Mutating a nanobody against a Spiroplasma surface protein

The target was a BspA family leucine-rich repeat surface protein from Spiroplasma, possibly a single domain of it.

Target sequence: MPKTIKEVPDKLPSEITSLNFMFLGASQFNQDLSTWDVSRVEDMVGTFANTLAFNQDISKWDSSKVVDMGYMFYKASLFNKDLSKWNVNEVLWHGWFAKNSEFENDPNKWPKFKN

Starting nanobody, numbered sequentially rather than by an antibody scheme: QVQLVESGGGLVQAGGSLRLSCAASRSLSGYSLMGWYRQAPGKQRELVADIFGERSPIYADSVKGRFTIARDNAKNTAYLQMNSLKPEDTAVYYCNAIDRDDEGEDLWGQGTQVTVSS

Structure prediction before any mutation:
């Protein structure tokens, strides 16, 4: 991905099955992503890692096929929306999901990881 | 079990340079995180730098512009180039890695001492 993402399309292309590191280090990105259809996405590794401004409500994302959420909010400065209703039954790895982030302080809002 | 082997620490005068290396005992995935933490006497361990696979590195504010992390995935090795060293950089430096192939557990090296004399 470009080193400074500022905006993305309103729709996620249907061939995309990985959001790994998509917004890594995006300092100004805070676009509403609620219209993205992520039902085919299998991996969300580091998707919002080290983001500085992102805090959009993604609670309605269909995460049911995701197997890996490691680092997803690692060092994310602002994100703090409620993801506790996400379907994470297929998630096998979520190491450092929100380590060193604002979201680390609100584990009641995290997905309810099984392992 | 993956093992991390650190090298390159030592004693250096202020303004000098050191290069730390951390070799993993096997190949790590392109999504793995490798990095460096440090712990000075009487302080908590703090992040210095890390890098996700071949992604842009992340640095602590206190080292930005002076330290550079790089990763050679062919050698399963992370490097920390430390330039313009200051006495406050004195600490034990620990290599850290996380990869899902290790069931998501943190891996830590034994640590290497860096001492910066004034």
């Amino acid at each position: 991905m470009p080193k400074t993402i500022k905006e993305v399309p309103d729709k996620l292309p249907s061939e995309i099955t990985s959001l790994n590191f998509m917004f890594l280090g995006a300092s100004q990105f805070n676009q509403d992503l609620s219209t993205w259809d992520v039902s085919r996405v299998e991996d969300m590794v580091g998707t919002f890692a080290n983001t500085l401004a992102f805090n959009q409500d993604i609670s309605k994302w269909d995460s049911s096929k995701v197997v890996d959420m490691g680092y997803m909010f690692y060092k994310a400065s602002l994100f703090n929306k409620d993801l506790s209703k996400w379907n994470v039954n297929e998630v096998l790895w979520h190491g450092w999901f929100a380590k060193n982030s604002e979201f680390e302080n609100d584990p009641n809002k995290w997905p309810k990881f099984k392992n | 079990q993956v093992q991390l082997v650190e090298s390159g620490g030592g004693l250096v005068q202020a303004g000098g340079s050191l290069r730390l290396s951390c070799a993993a005992s096997r190949s790590l995935s392109g999504y793995s995180l490798m990095g460096w933490y440090r712990q000075a006497p009487g302080k908590q361990r703090e992040l210095v730098a890390d890098i996700f696979g071949e992604r842009s590195p992340i640095y602590a504010d206190s080292v930005k512009g002076r330290f550079t992390i790089a990763r050679d995935n062919a050698k399963n090795t992370a490097y920390l180039q430390m330039n313009s060293l200051k006495p406050e950089d004195t600490a034990v430096y620990y290599c850290n890695a996380i990869d899902r192939d290790d069931e998501g557990e943190d891996l830590w090296g034994q640590g290497t001492q860096v001492t910066v004399s004034s």

Every structure and binding outcome here was computed, and none was measured.

The first step put asparagine in place of the binder's Asp50, in CDR2. Think of it as a predicted downgrade to binding. Asp50 had hydrogen-bonded to the target's Tyr74 and rested against it, whereas the variant could not be placed reliably on the target. Asparagine is nearly the same shape but uncharged, so the negative charge probably mattered. The starting design stayed.

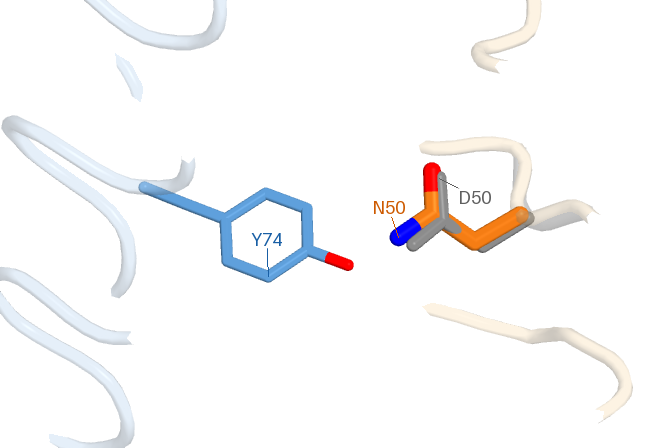
Asparagine in place of Asp50, overlaid on the earlier pose near the target's Tyr74, with the old side chain gray, the new one orange and target residues blue. Each close-up shows one of several predicted models, with close polar atoms joined by dashes; the text follows the consensus of the predictions, so the two can differ.

Next came asparagine in place of the binder's Ser56, in CDR2, and glutamate in place of Asp106, in CDR3. Against the best design so far, the pair likely won on predicted binding. Serine had only grazed the target's Leu24, while the larger asparagine lay against both Phe21 and Leu24. Glu106 still touched the target's Trp96 but lacked aspartate's hydrogen bond to it. Fuller coverage at position 56 may have helped, though neither mutation was tested alone. Both were kept.

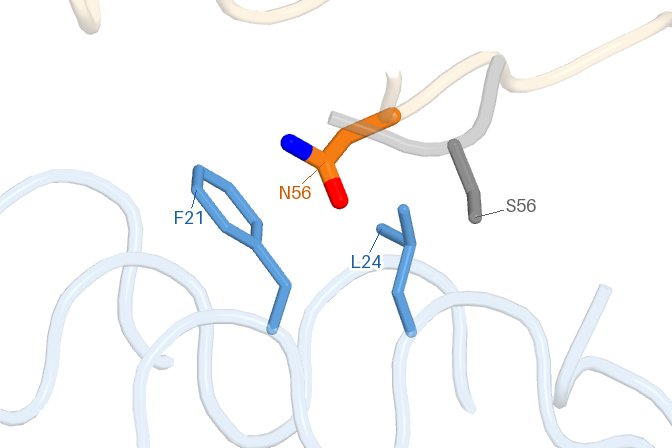
Asparagine in place of Ser56 beside the target's Phe21 and Leu24, with the old binder overlaid on the new pose.

The third step combined methionine in place of the binder's Asp50 with valine in place of Asn56. Predicted affinity went down sharply. No dependable pose emerged to compare with Asp50's hydrogen bond to the target's Tyr74 or Asn56's contacts with Phe21 and Leu24. Losing the charge at position 50 again was a plausible cause, but valine may have contributed. Neither was kept.

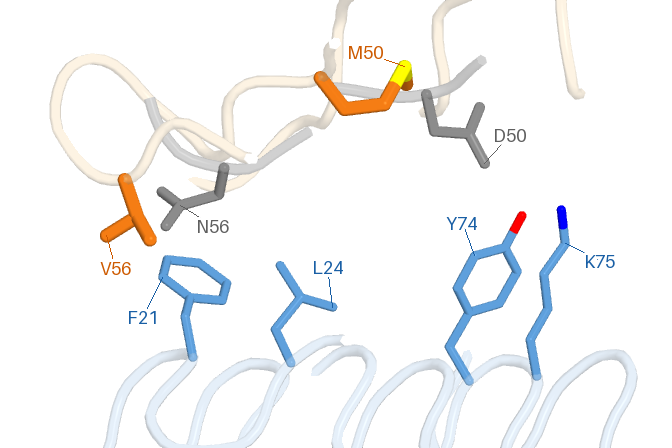
Methionine in place of Asp50 and valine in place of Asn56, with the target's Phe21, Leu24, Tyr74 and Lys75.

Isoleucine in place of the binder's Pro57, in CDR2, seemed to help binding in the prediction. Both residues merely brushed the target's Leu24, and the only new feature, the binder's Lys64 nearing the target's Lys3, brought like charges together. The contacts therefore did not explain the gain. Ile57 was carried forward.

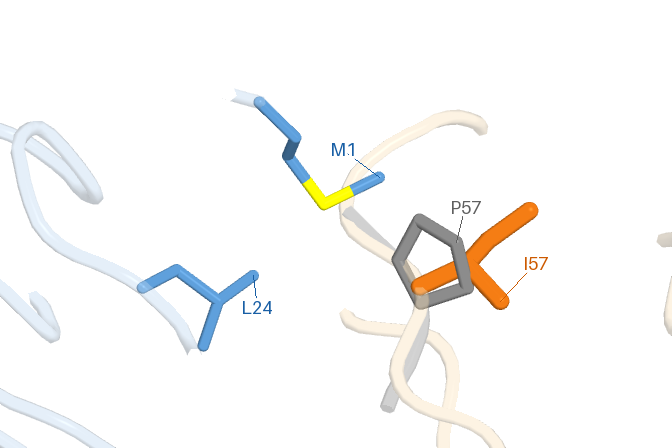
Isoleucine in place of Pro57, with the target's Met1 and Leu24.

The fifth step put serine in place of the binder's Arg100, in CDR3. This amounted to a downgrade in expected binding. Arginine had formed a salt bridge with the target's Asp68 and lain against Tyr71 and Trp93, while serine retained only Tyr71. A long, positively charged side chain can serve an acid and its aromatic neighbours at once, which probably explained arginine's advantage. Arg100 stayed.

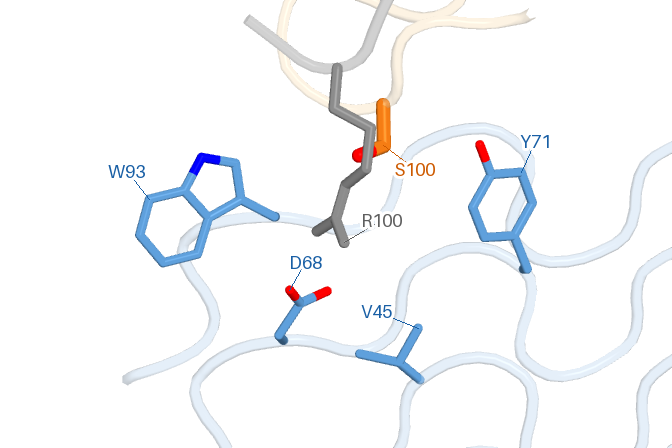
Serine in place of Arg100, with the target's Val45, Asp68, Tyr71 and Trp93.

Leucine in place of the binder's Ile98, also in CDR3, was predicted to beat the best design so far. Isoleucine had by then been touching only the target's Trp96. Leucine reached Tyr71 and Tyr74 as well and made a backbone hydrogen bond to Tyr71. The binder's Asp99 and Arg100 gained backbone hydrogen bonds to Trp96 and Tyr71, respectively, although Glu106 left Trp96. Leucine branches farther from the backbone than isoleucine, which may have seated the loop better among these rings. It was kept.

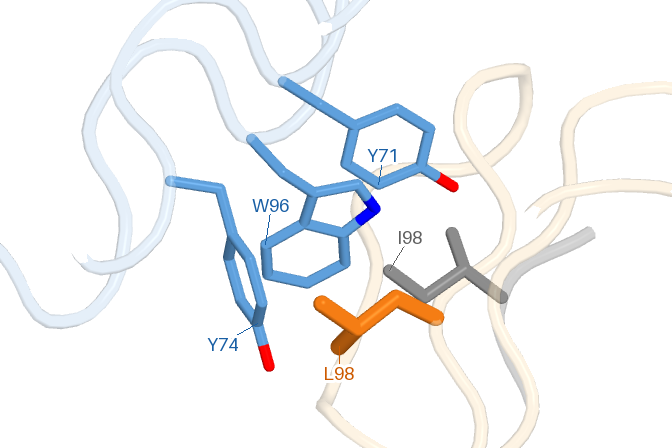
Leucine in place of Ile98, with the target's Tyr71, Tyr74 and Trp96.

The seventh step paired serine in place of the binder's Phe52, in CDR2, with tyrosine in place of Gly104, in CDR3. Predicted affinity fell steeply. Phe52 had nestled against the target's Phe21, Leu24, Tyr71 and Tyr74, whereas serine just skimmed Asn20 and Phe21. Glycine had made no lasting contact, and tyrosine now touched Val45, Asp68, Gly70, Tyr71 and Gly95, hydrogen-bonding to Asp68. However, the pose shifted, and the binder's Tyr31 lost its hold on the target's Asn20 and Phe21. The new contacts apparently could not replace a central hydrophobic anchor. Both mutations were dropped.

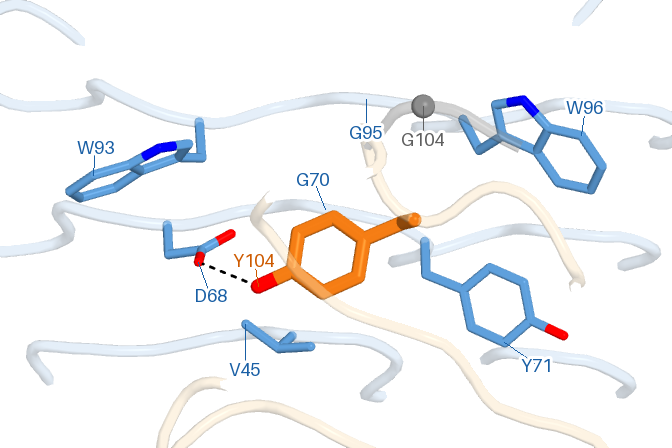
Tyrosine in place of Gly104 near the target's Val45, Asp68, Gly70, Tyr71 and Gly95, with the old binder overlaid on the new pose.

Serine in place of the binder's Phe52 was then combined with valine in place of Asp99, in CDR3. The pair seemed to hurt predicted binding badly. The pose became too uncertain to tell what replaced Phe52's packing or Asp99's backbone hydrogen bond to the target's Trp96. Two large losses sharing Ser52 pointed to the missing ring, without isolating it. Neither mutation was kept.

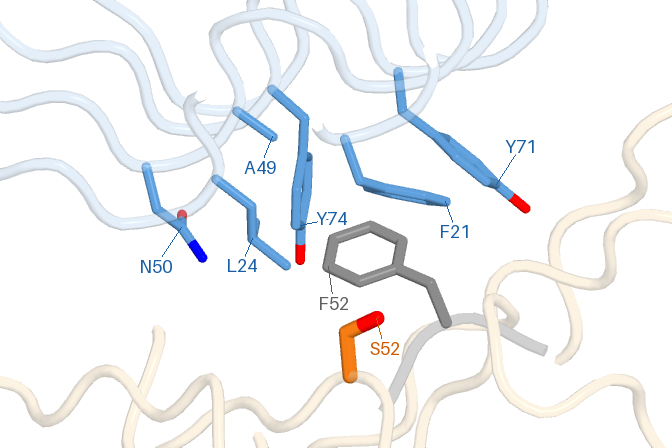
Serine in place of Phe52, with the target's Phe21, Leu24, Tyr71 and Tyr74.

The ninth step put methionine in place of the binder's Asn56 and asparagine in place of Ile58, both in CDR2. Think of the pair as a large predicted downgrade. Asn56 had touched the target's Phe21, and Ile58 its Leu24 and Asn50, but the variant found no trustworthy pose. A polar amide may have been a poor partner for Leu24, though methionine could also have been responsible. Both were set aside.

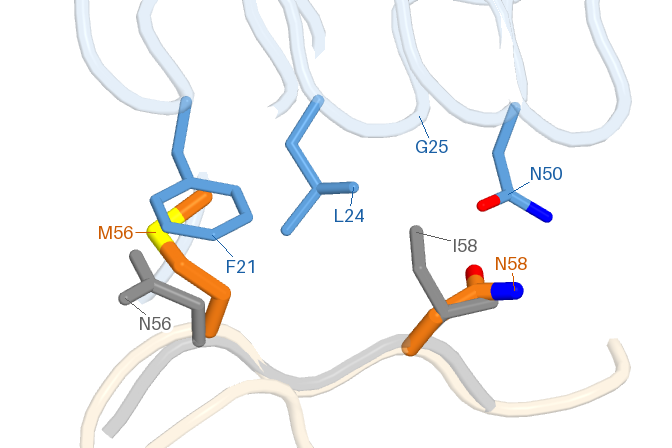
Methionine in place of Asn56 and asparagine in place of Ile58, overlaid on the earlier pose near the target's Phe21, Leu24 and Asn50.

Alanine in place of the binder's Leu98 came with aspartate in place of Glu103, both in CDR3. Against the best design so far, they likely lost on predicted binding. Alanine still touched the target's Trp96 but gave up Tyr71 and Tyr74, including the backbone hydrogen bond. Aspartate preserved Glu103's hydrogen bond to the Trp96 backbone but not its packing against Gly95 and Trp96. The binder's Glu106 also lost a salt bridge to the target's Lys99. Both replacements were shorter and probably left the surface less well filled. Neither was kept.

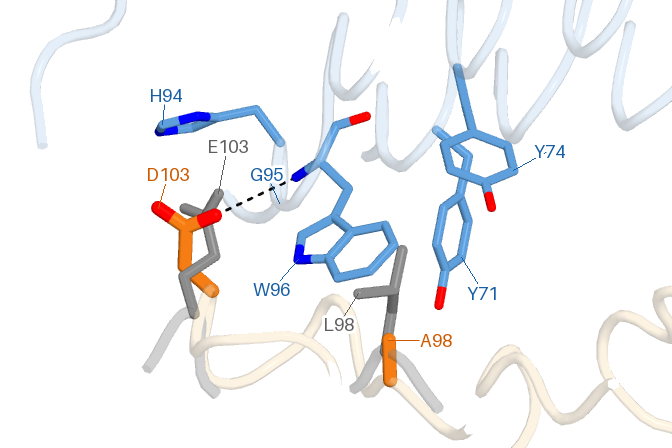
Alanine in place of Leu98 and aspartate in place of Glu103, with the target's Tyr71, Tyr74, Gly95 and Trp96.

The eleventh step tried glutamate in place of the binder's Asp99 and methionine in place of Arg100. Predicted affinity went down. Glutamate retained the backbone hydrogen bond to the target's Trp96. Methionine still touched Asp68, Gly70 and Tyr71, but lost Trp93, Gly95, the Asp68 salt bridge and the backbone bond to Tyr71. Together with the earlier serine, this suggested that position 100 needed charge as well as length. The pair was dropped.

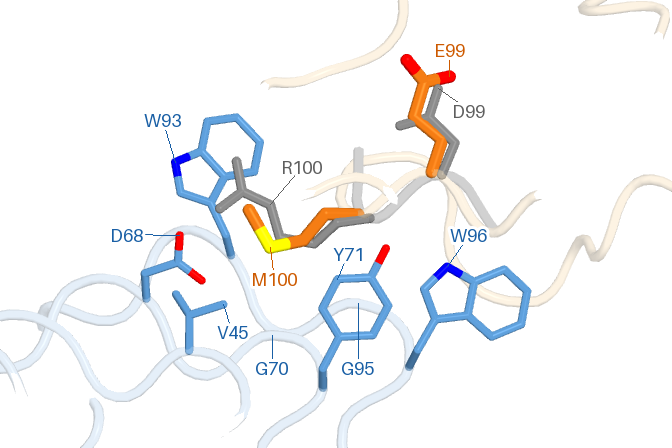
Glutamate in place of Asp99 and methionine in place of Arg100, with the target's Asp68, Gly70, Tyr71, Trp93 and Trp96.

Glutamine in place of the binder's Asn56, together with glutamate in place of Asp99, seemed not to matter for predicted binding. Each added a methylene while preserving its contact, with the target's Phe21 and Trp96 respectively, although the binder's Arg100 lost its Gly70 contact and backbone bond to Tyr71. Glutamate's apparent tolerance here made methionine the likelier cause of the previous loss. The best design so far was unchanged.

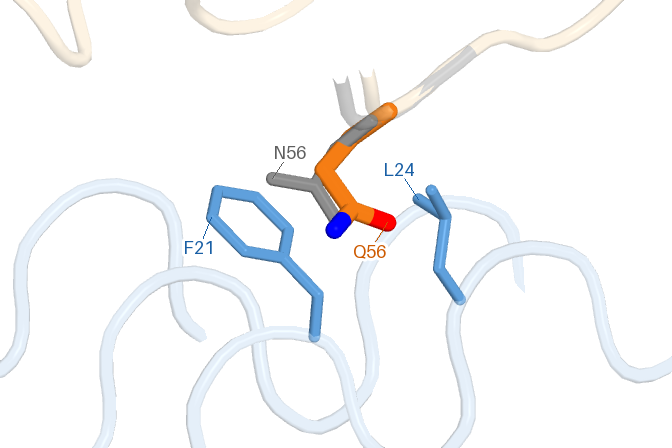
Glutamine in place of Asn56, with the target's Phe21 and Leu24.

The thirteenth step put threonine in place of the binder's Asp50. It counted as a downgrade to modelled binding. Aspartate had by now formed a salt bridge with the target's Lys75, whereas threonine made no persistent contact. The bridge between the binder's Glu106 and the target's Lys99 also disappeared. Every replacement tried at position 50 had been neutral in charge, supporting the inference that an acid suited this site. Asp50 stayed.

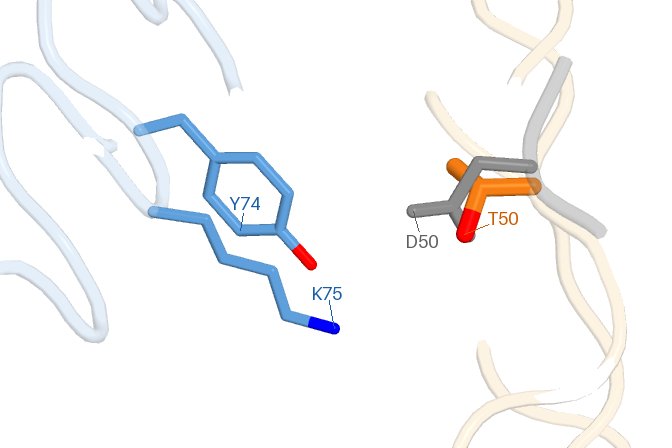
Threonine in place of Asp50, with the target's Tyr74 and Lys75.

Valine in place of the binder's Ile58 was paired with lysine in place of Gly104. They were predicted to win against the best design so far. Valine preserved isoleucine's contacts with the target's Leu24 and Asn50, and lysine only grazed Trp96 where glycine had made no steady contact. The binder's framework Tyr37 gained a hydrogen bond to the target's Tyr74. A small change in seating may have helped, but neither mutation could be credited alone. Both were carried forward.

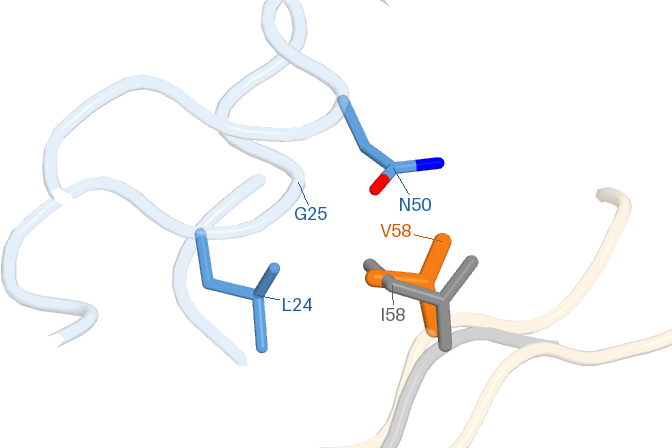
Valine in place of Ile58, with the target's Leu24, Gly25 and Asn50.

The fifteenth step put isoleucine in place of the binder's Arg100 and alanine in place of Glu103. Predicted affinity dropped sharply, and the pose shifted. Isoleucine lay against the target's Phe21 and Tyr71, without arginine's Asp68 salt bridge or Trp93 contact. Alanine lost glutamate's hold on Gly95 and Trp96. Removing both long, charged side chains probably unmoored CDR3. Neither mutation was kept.

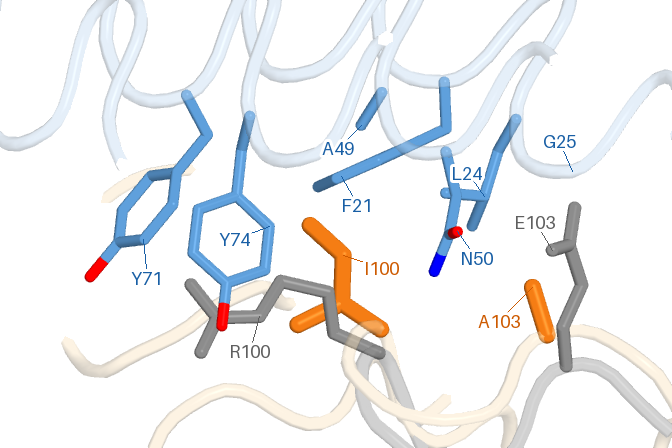
Isoleucine in place of Arg100 and alanine in place of Glu103 near the target's Phe21 and Tyr71, with the old binder overlaid on the new pose.

Phenylalanine in place of the binder's Leu98, with glycine in place of Asp99, seemed to hurt binding in the prediction. Phenylalanine kept leucine's contacts and added packing against the target's Tyr71 and Lys99, while glycine added a backbone hydrogen bond to Tyr71. Yet the binder's Tyr31, in CDR1, lost the target's Asn20, Phe21 and Val45. A bulkier ring or a looser backbone may have gained local contacts at CDR1's expense. The pair was dropped.

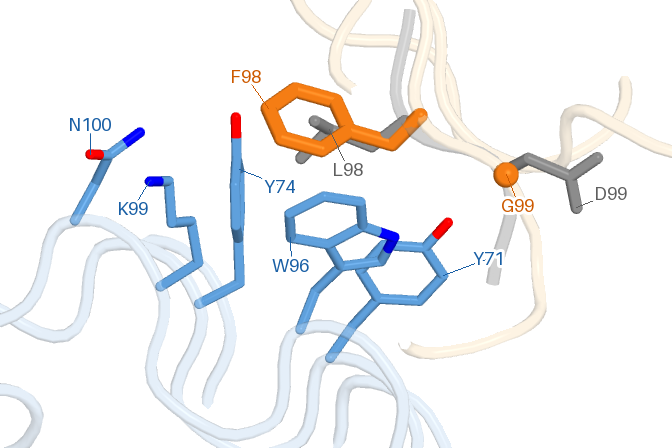
Phenylalanine in place of Leu98 and glycine in place of Asp99, with the target's Tyr71, Tyr74, Trp96 and Lys99.

The best design overall came from the fourteenth step and carried Asn56, Ile57, Val58, Leu98, Lys104 and Glu106. It was predicted to bind far better than the start, with a confidently modelled interface.

Final sequence: QVQLVESGGGLVQAGGSLRLSCAASRSLSGYSLMGWYRQAPGKQRELVADIFGERNIVYADSVKGRFTIARDNAKNTAYLQMNSLKPEDTAVYYCNALDRDDEKEELWGQGTQVTVSS

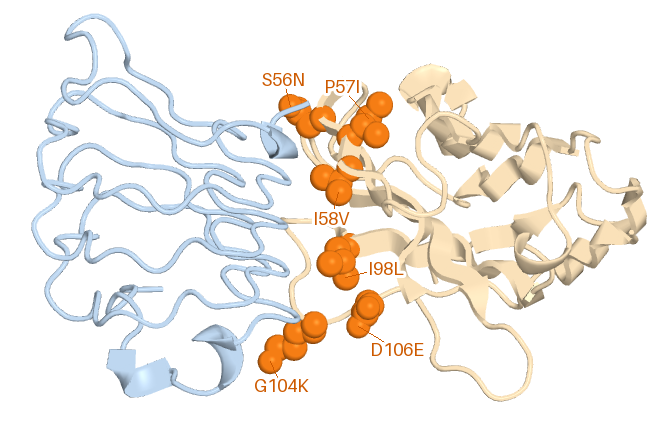
The whole final complex, with the target pale blue, the binder pale orange and side chains that differ from the start as orange spheres.

For this target, the predictions favored a hydrophobic core flanked by matched charges. The binder's Phe52 covered the target's Phe21, Leu24, Tyr71 and Tyr74, and Leu98 fitted against Tyr74 and Trp96. An aromatic ring appeared to suit position 52, leucine position 98, and a small branched hydrophobe position 58, beside the target's Leu24. Either asparagine or glutamine seemed acceptable at position 56. Around this core, the predictions favored aspartate at binder position 50 for the target's Lys75, arginine at 100 for its Asp68, and glutamate at 103 for its Trp96 backbone, with the binder's Tyr31 holding the target's Asn20 and Phe21.

They argued against removing the charge at positions 50 or 100 and, less directly because those mutations came in pairs, against shrinking 52, 98 or 103 or making 58 polar. Extra contacts were not enough when they came with the loss of these anchors.